Researcher: The surface this nanobody covers is one face of a helix in a DUF2188 domain-containing protein, with the preceding loop and part of a strand.

The target is: MEHEETYHGHRIIVTTLQQAEGDWTSQAELLDSGRRIPVAGGSDNRYQSEEEARQAALSMAAGAIDRARISRGKP

The starting binder is: QVQLVESGGGLVQAGGSLRLSCAASGRTLSTYTVGWFRQAPGKEREFVAAIFLIDGKTYYADSVKGRFTISRDNAKNTVYLQMNSLKPEDTAVYYCAAQEPGRGTARKPELYDYWGQGTQVTVSS

Here is the predicted structure of the unmutated complex.
């Protein structure tokens, strides 16, 4: 399943997938000028629910955005 | 580094209520997950509740669902656990903990990076 969120003006795509065992994985991508840029890490993590998997991926993407903003001197 | 300090524990009768606080300091936690765990003597720490600070979404162990509420006050950089309808089985040391993004599920204590000292909750029958 695909979800779009916005964080500090950045567009984030979160993809969730239910595994054969019934648990969930998730992955985040940043949308930059029409390109999907994968957020590294976390794709092997397993979650009990789709909602938790989605929130974890969103948090990872937001963390990556925050780190990039700090490197460029933006709040 | 992140420092977490719990407060609000104590002795309460079954059916009563108690509110725990977890004050955070050090760095900004806006993308972290904060969780509450508890440990009774001779048992492993167990998940109680978590809040994703990015958007305030919450998760609960089945055993506390409907009785406990995790919440936050961004102005005070504090997370709360409101515990209602307390049972003797809720007796434990309660810990707050913080998890950086990417560690995995909020339900496993071994995936948390920072821990408070714990606060004792004792529920008498």
């Amino acid at each position: 399943m695909e979800h779009e969120e916005t964080y500090h003006g950045h567009r984030i795509i979160v993809t969730t997938l239910q595994q054969a065992e019934g648990d969930w994985t998730s992955q985040a991508e940043l949308l930059d000028s029409g390109r999907r840029i994968p957020v590294a890490g976390g794709s092997d993590n397993r979650y009990q629910s789709e909602e938790e998997a989605r929130q974890a991926a969103l948090s990872m993407a937001a963390g990556a955005i925050d780190r990039a903003r700090i490197s460029r001197g933006k709040p | 580094q992140v420092q977490l300090v719990e407060s609000g524990g104590g002795l309460v009768q079954a059916g009563g209520s108690l509110r725990l606080s977890c004050a955070a300091s050090g760095r900004t936690l806006s993308t972290y997950t904060v969780g509450w765990f508890r440990q009774a003597p001779g048992k492993e720490r167990e998940f109680v509740a978590a809040i994703f600070l990015i958007d305030g979404k919450t998760y609960y162990a089945d055993s506390v669902k409907g009785r406990f509420t995790i919440s936050r006050d961004n102005a005070k950089n504090t997370v709360y656990l409101q515990m209602n309808s307390l049972k003797p089985e809720d007796t434990a040391v309660y810990y707050c903990a913080a998890q950086e993004p990417g560690r995995g599920t909020a339900r496993k204590p071994e995936l948390y990076d920072y821990w408070g000292q714990g606060t004792q909750v004792t529920v008498s029958s």

Modeller: The structures and binding effects here are a prediction model's plausible guesses, not measurements. Numbering is sequential along each chain and follows no antibody scheme. Each trial alters the incumbent, the best binder so far.

Researcher: What does Asp55Ser in CDR2 do?

Modeller: It gives a predicted gain and is kept. Both side chains hydrogen-bond to target Gln55, so the contacts don't explain it. Shedding negative charge near an acidic surface may help.

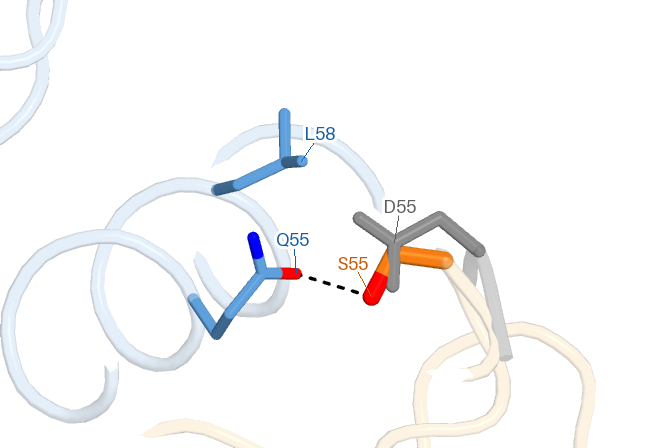
Asp55Ser beside target Gln55 and Leu58, with the old side chain gray, the new one orange and target residues blue. The close-ups each come from a single predicted structure, whose polar contacts are dashed; the discussion ignores those that don't recur across predictions.

Researcher: And Tyr59Ser in CDR2 with Thr105Lys in CDR3?

Modeller: Predicted affinity decreases sharply. In the incumbent, Tyr59 lies against target Glu51 and Glu52 and hydrogen-bonds to their backbone, while Thr105 bonds to that same Glu52. The variant cannot be placed reliably, and neither substitution can be blamed alone.

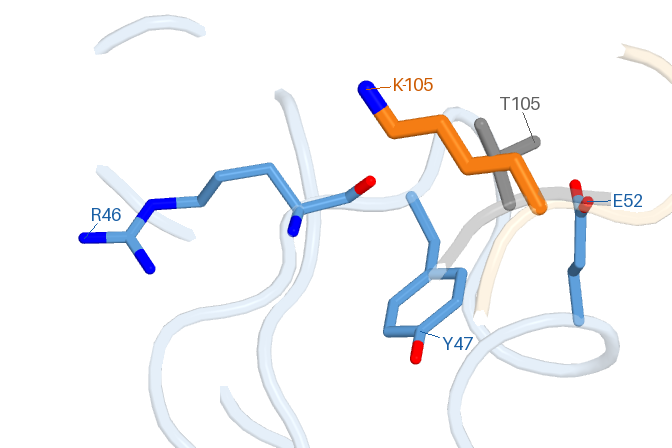
Thr105Lys with target Arg46, Tyr47 and Glu52.

Researcher: What about Ile54Val in CDR2?

Modeller: This is a better predicted binder and becomes the incumbent. Valine, one carbon smaller, still meets target Tyr7, Leu58 and Ser59 but no longer reaches Ala62. Perhaps it fits with less crowding.

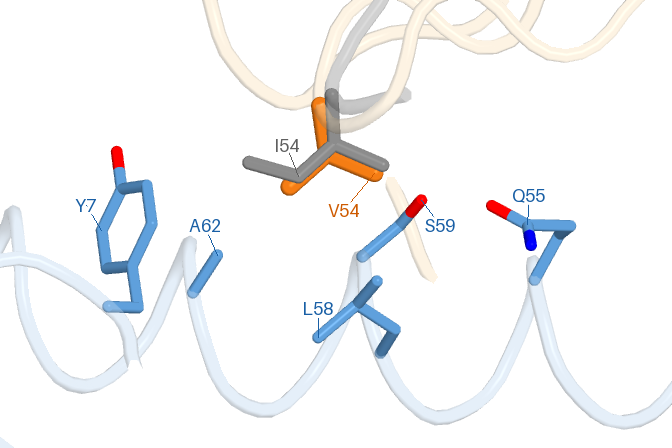
Ile54Val among target Tyr7, Leu58, Ser59 and Ala62.

Researcher: How does Thr31Ile in CDR1 fare with Gly104Phe in CDR3?

Modeller: The pair is predicted to bind far worse. Thr31 rests on target Ala62 and Gly63, and Gly104 grazes target Asn45 and Tyr47. With both enlarged, no dependable binding mode emerges; either site might lack room.

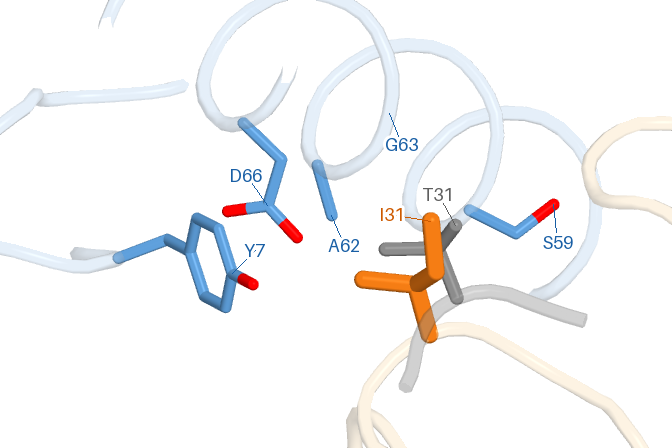
Thr31Ile near target Ala62, Gly63 and Asp66.

Researcher: And Ser30Val in CDR1 with Phe52Leu in CDR2?

Modeller: A large predicted loss. Valine cannot make serine's hydrogen bond to target Asp66 and only brushes target Tyr7. Phenylalanine spans target Glu52, Gln55 and Ala56, whereas leucine reaches only Gln55. Binder Val54 also loses target Leu58, and binder Tyr59 its bond to the target's Glu52 backbone.

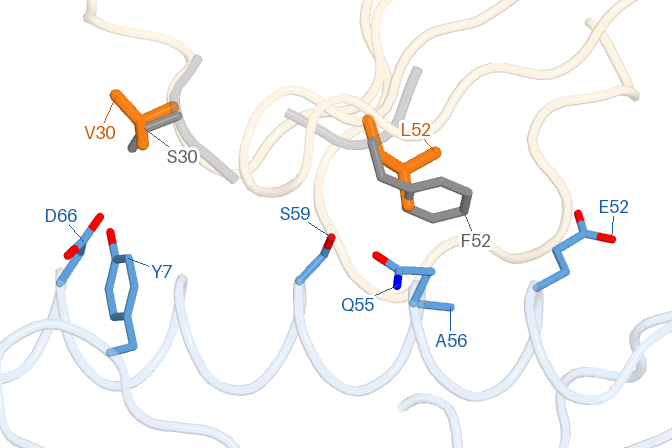
Phe52Leu and Ser30Val with target Tyr7, Glu52, Gln55, Ala56 and Asp66.

Researcher: What if Phe52Leu comes with Thr31Glu?

Modeller: That too is a much poorer predicted binder. Leucine again keeps only target Gln55, and glutamate leaves target Ala62 and Gly63 without finding a lasting partner. The binder shifts, gaining CDR3 contacts that include a salt bridge from Arg107 to target Glu52, while its Ser30, Val54 and Lys57 lose contacts. Leucine is the common suspect, though never tested alone.

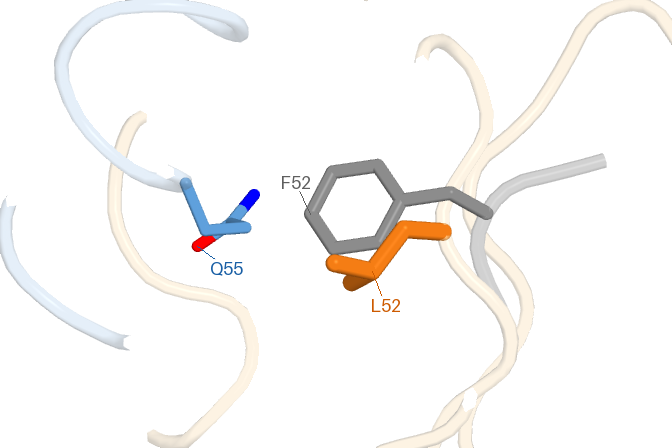
Phe52Leu beside target Gln55, with the old binder superimposed on the new pose.

Researcher: What does Gly104Val do by itself?

Modeller: Predicted affinity drops steeply. Glycine's light touch on target Asn45 and Tyr47 gives way to an uncertain placement of the whole binder. The loop probably needs glycine's small size or backbone freedom.

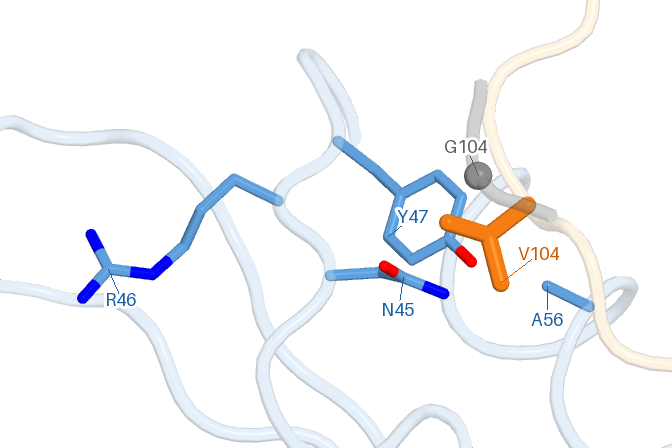
Gly104Val overlaid on the earlier pose, with target Asn45, Arg46, Tyr47 and Ala56.

Researcher: And Gly102Phe, in the same loop?

Modeller: It is predicted to bind much worse. The backbone hydrogen bond to target Asn45 survives, and the ring adds packing against target Met60 and Arg67. Contacts therefore don't account for the result; loop strain might.

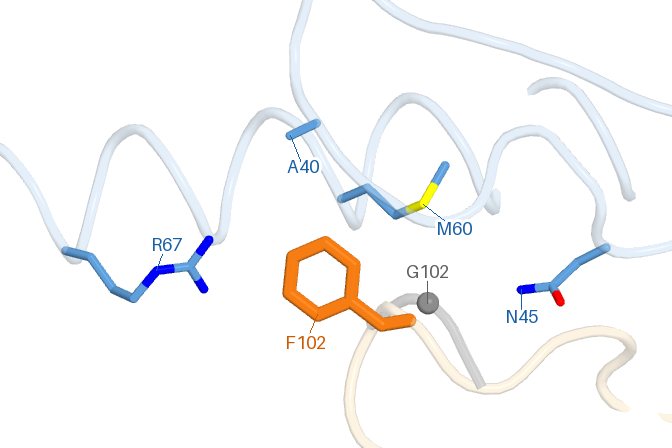
Gly102Phe with target Asn45, Met60 and Arg67.

Researcher: How does Val54Gln compare?

Modeller: It is a poorer predicted binder. Glutamine trades target Tyr7, Leu58 and Ser59 for Ala62, and binder Ser30 loses its bond to target Asp66. New CDR3 backbone bonds to target Arg46 and Tyr47 don't compensate. This largely hydrophobic patch seems to prefer a compact, nonpolar partner.

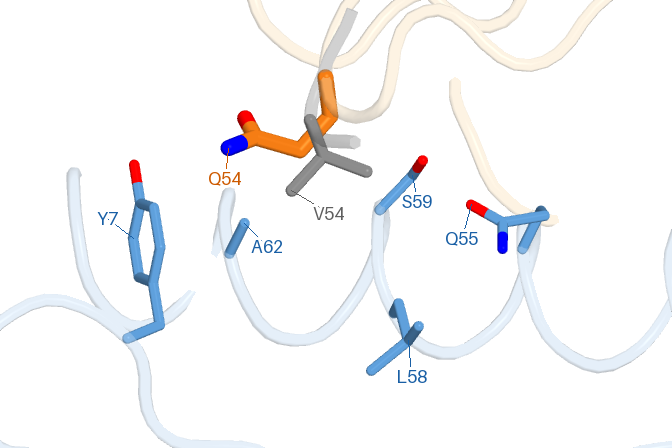
Val54Gln among target Tyr7, Leu58, Ser59 and Ala62.

Researcher: What about Arg103Ser in CDR3?

Modeller: Predicted affinity is essentially unchanged, so the incumbent stays. Either residue merely skims target Asn45, suggesting that this side chain contributes little.

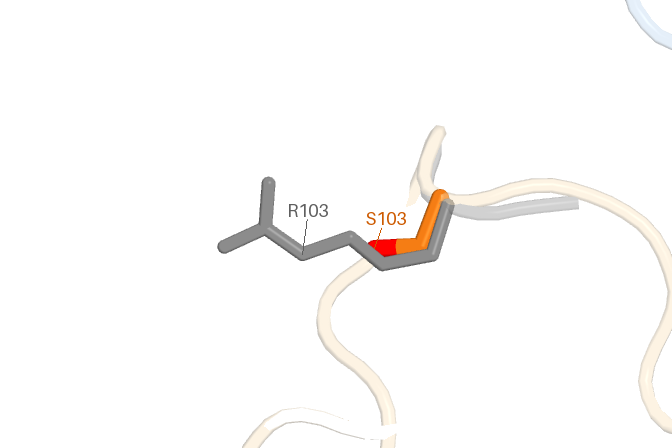
Arg103Ser, with no target residue near enough to draw.

Researcher: And Lys57Asn in CDR2?

Modeller: It is predicted to bind about equally well, and lysine stays. Asparagine still leans on target Gln55 and replaces packing against target Glu51 with a hydrogen bond, apparently an even exchange.

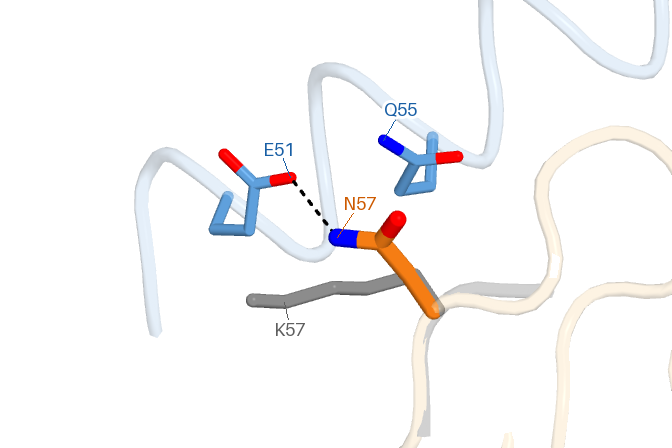
Lys57Asn beside target Glu51 and Gln55.

Researcher: What comes of Tyr59Phe with Ala106Val in CDR3?

Modeller: Predicted affinity increases, and both substitutions carry forward. Without the hydroxyl, the ring loses its bonds to the backbone of target Glu51 and Glu52, but still covers both residues and adds Gln55. Valine retains alanine's backbone bond to target Glu52. Improved packing is plausible, but this trial cannot divide the credit.

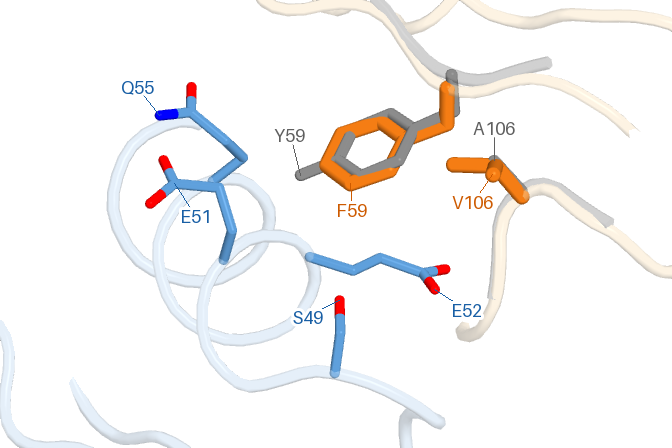
Tyr59Phe and Ala106Val with target Ser49, Glu51, Glu52 and Gln55.

Researcher: And Thr105Val?

Modeller: That brings a predicted loss. Threonine's hydrogen bond to target Glu52 is replaced by packing against target Asn45 and Tyr47, and binder Phe52 loses target Ala56. Since valine has nearly threonine's shape, the hydroxyl probably matters.

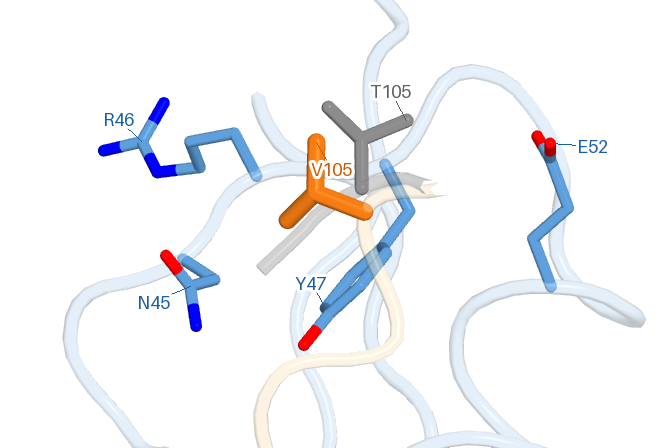
Thr105Val near target Asn45, Tyr47 and Glu52.

Researcher: How about Ser30Arg with Phe59His?

Modeller: Together they are predicted to bind worse. Arginine turns serine's hydrogen bond with target Asp66 into a salt bridge, while histidine keeps target Glu51 and Glu52 but loses Gln55. The smaller, more polar ring may pack less well, or immobilizing arginine may be costly.

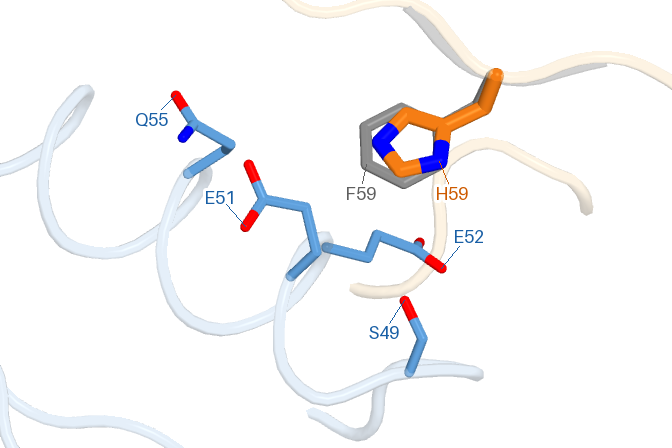
Phe59His with target Ser49, Glu51, Glu52 and Gln55.

Researcher: And Gly102Asn with Thr105Ile?

Modeller: The predicted loss is large. Asparagine forfeits glycine's backbone bond to target Asn45 and scarcely reaches target Met60. Isoleucine settles against target Asn45 without threonine's bond to target Glu52. That glutamate also loses binder Phe52 and Val106, though it gains a salt bridge to binder Arg107, and binder Pro101 leaves target Met60. CDR3 may be sitting differently.

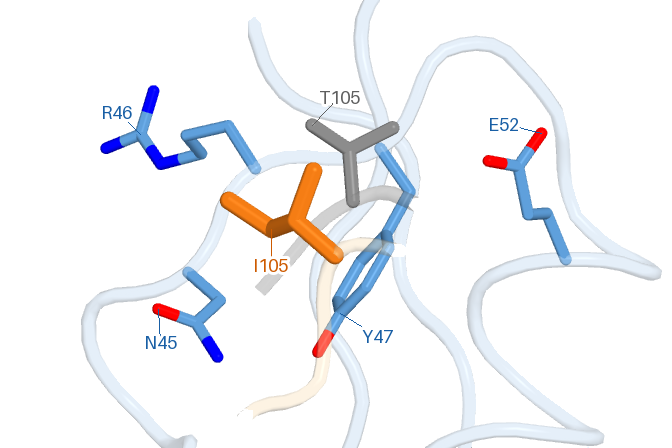
Thr105Ile near target Asn45, Tyr47 and Glu52.

Researcher: What does Phe52Asn do?

Modeller: Predicted affinity decreases. The ring's packing across target Glu52, Gln55 and Ala56 gives way to hydrogen bonds with target Ser59 and the Gln55 backbone. Binder Val54 gains target Ala62, but binder Arg107 loses its bond to target Gln48. Polar bonds seem an incomplete replacement for the broad ring.

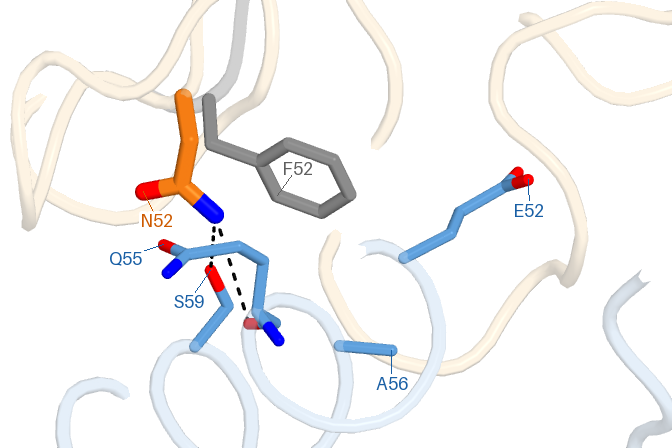
Phe52Asn with target Glu52, Gln55, Ala56 and Ser59.

Researcher: And Phe52Ile with Pro101Val in CDR3?

Modeller: This is a far poorer predicted binder. Isoleucine, like leucine, holds only target Gln55. Valine keeps proline's contacts with target Ser59 and Met60 and adds Ala56. Binder Lys57 gains a salt bridge and CDR3 gains backbone bonds, but binder Thr31 leaves target Ala62 and Gly63, and binder Val54 leaves target Tyr7. Losing the aromatic ring, proline's rigidity or both could be responsible.

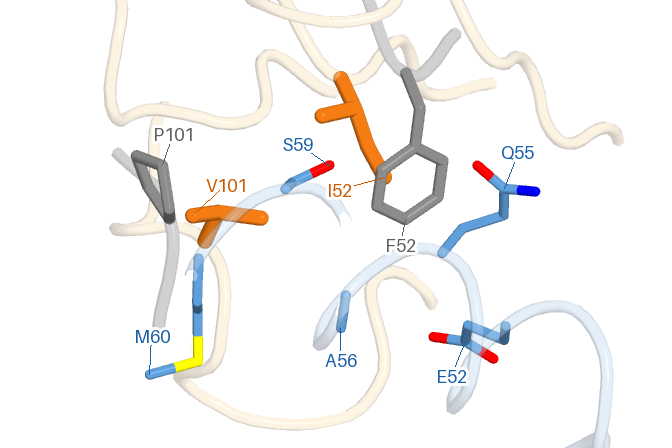
Phe52Ile and Pro101Val with target Glu52, Gln55, Ala56, Ser59 and Met60.

Researcher: Which design is best overall?

Modeller: The one carrying Ile54Val, Asp55Ser, Tyr59Phe and Ala106Val. It is predicted to bind far better than the start, with a confidently modelled interface.

Its sequence is: QVQLVESGGGLVQAGGSLRLSCAASGRTLSTYTVGWFRQAPGKEREFVAAIFLVSGKTFYADSVKGRFTISRDNAKNTVYLQMNSLKPEDTAVYYCAAQEPGRGTVRKPELYDYWGQGTQVTVSS

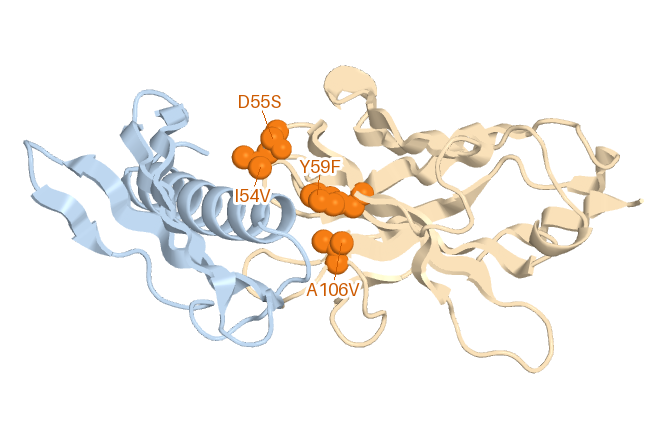
The final complex, with the target pale blue, the binder pale orange and the substituted side chains as orange spheres.

Researcher: So what does this target want from a binder?

Modeller: Along the helix, the predictions favor phenylalanine at binder positions 52 and 59, covering target Glu51, Glu52, Gln55 and Ala56 between them. They prefer compact Val54 against target Tyr7 and Leu58, and neutral Ser55 bonding to target Gln55. Binder Ser30, Thr31 and Pro101 hold the rest of the helix, though none is tested alone.

In CDR3, they favor glycine at 102 and 104 and a hydroxyl at 105, which joins the Val106 backbone in bonding to target Glu52, while Arg107 holds target Gln48. Binder positions 57 and 103 tolerate the polar replacements tried. Avoid enlarging those glycines, removing the ring at 52 or putting a long polar side chain at 54. New hydrogen bonds and salt bridges are no guarantee of a predicted gain when existing contacts are lost.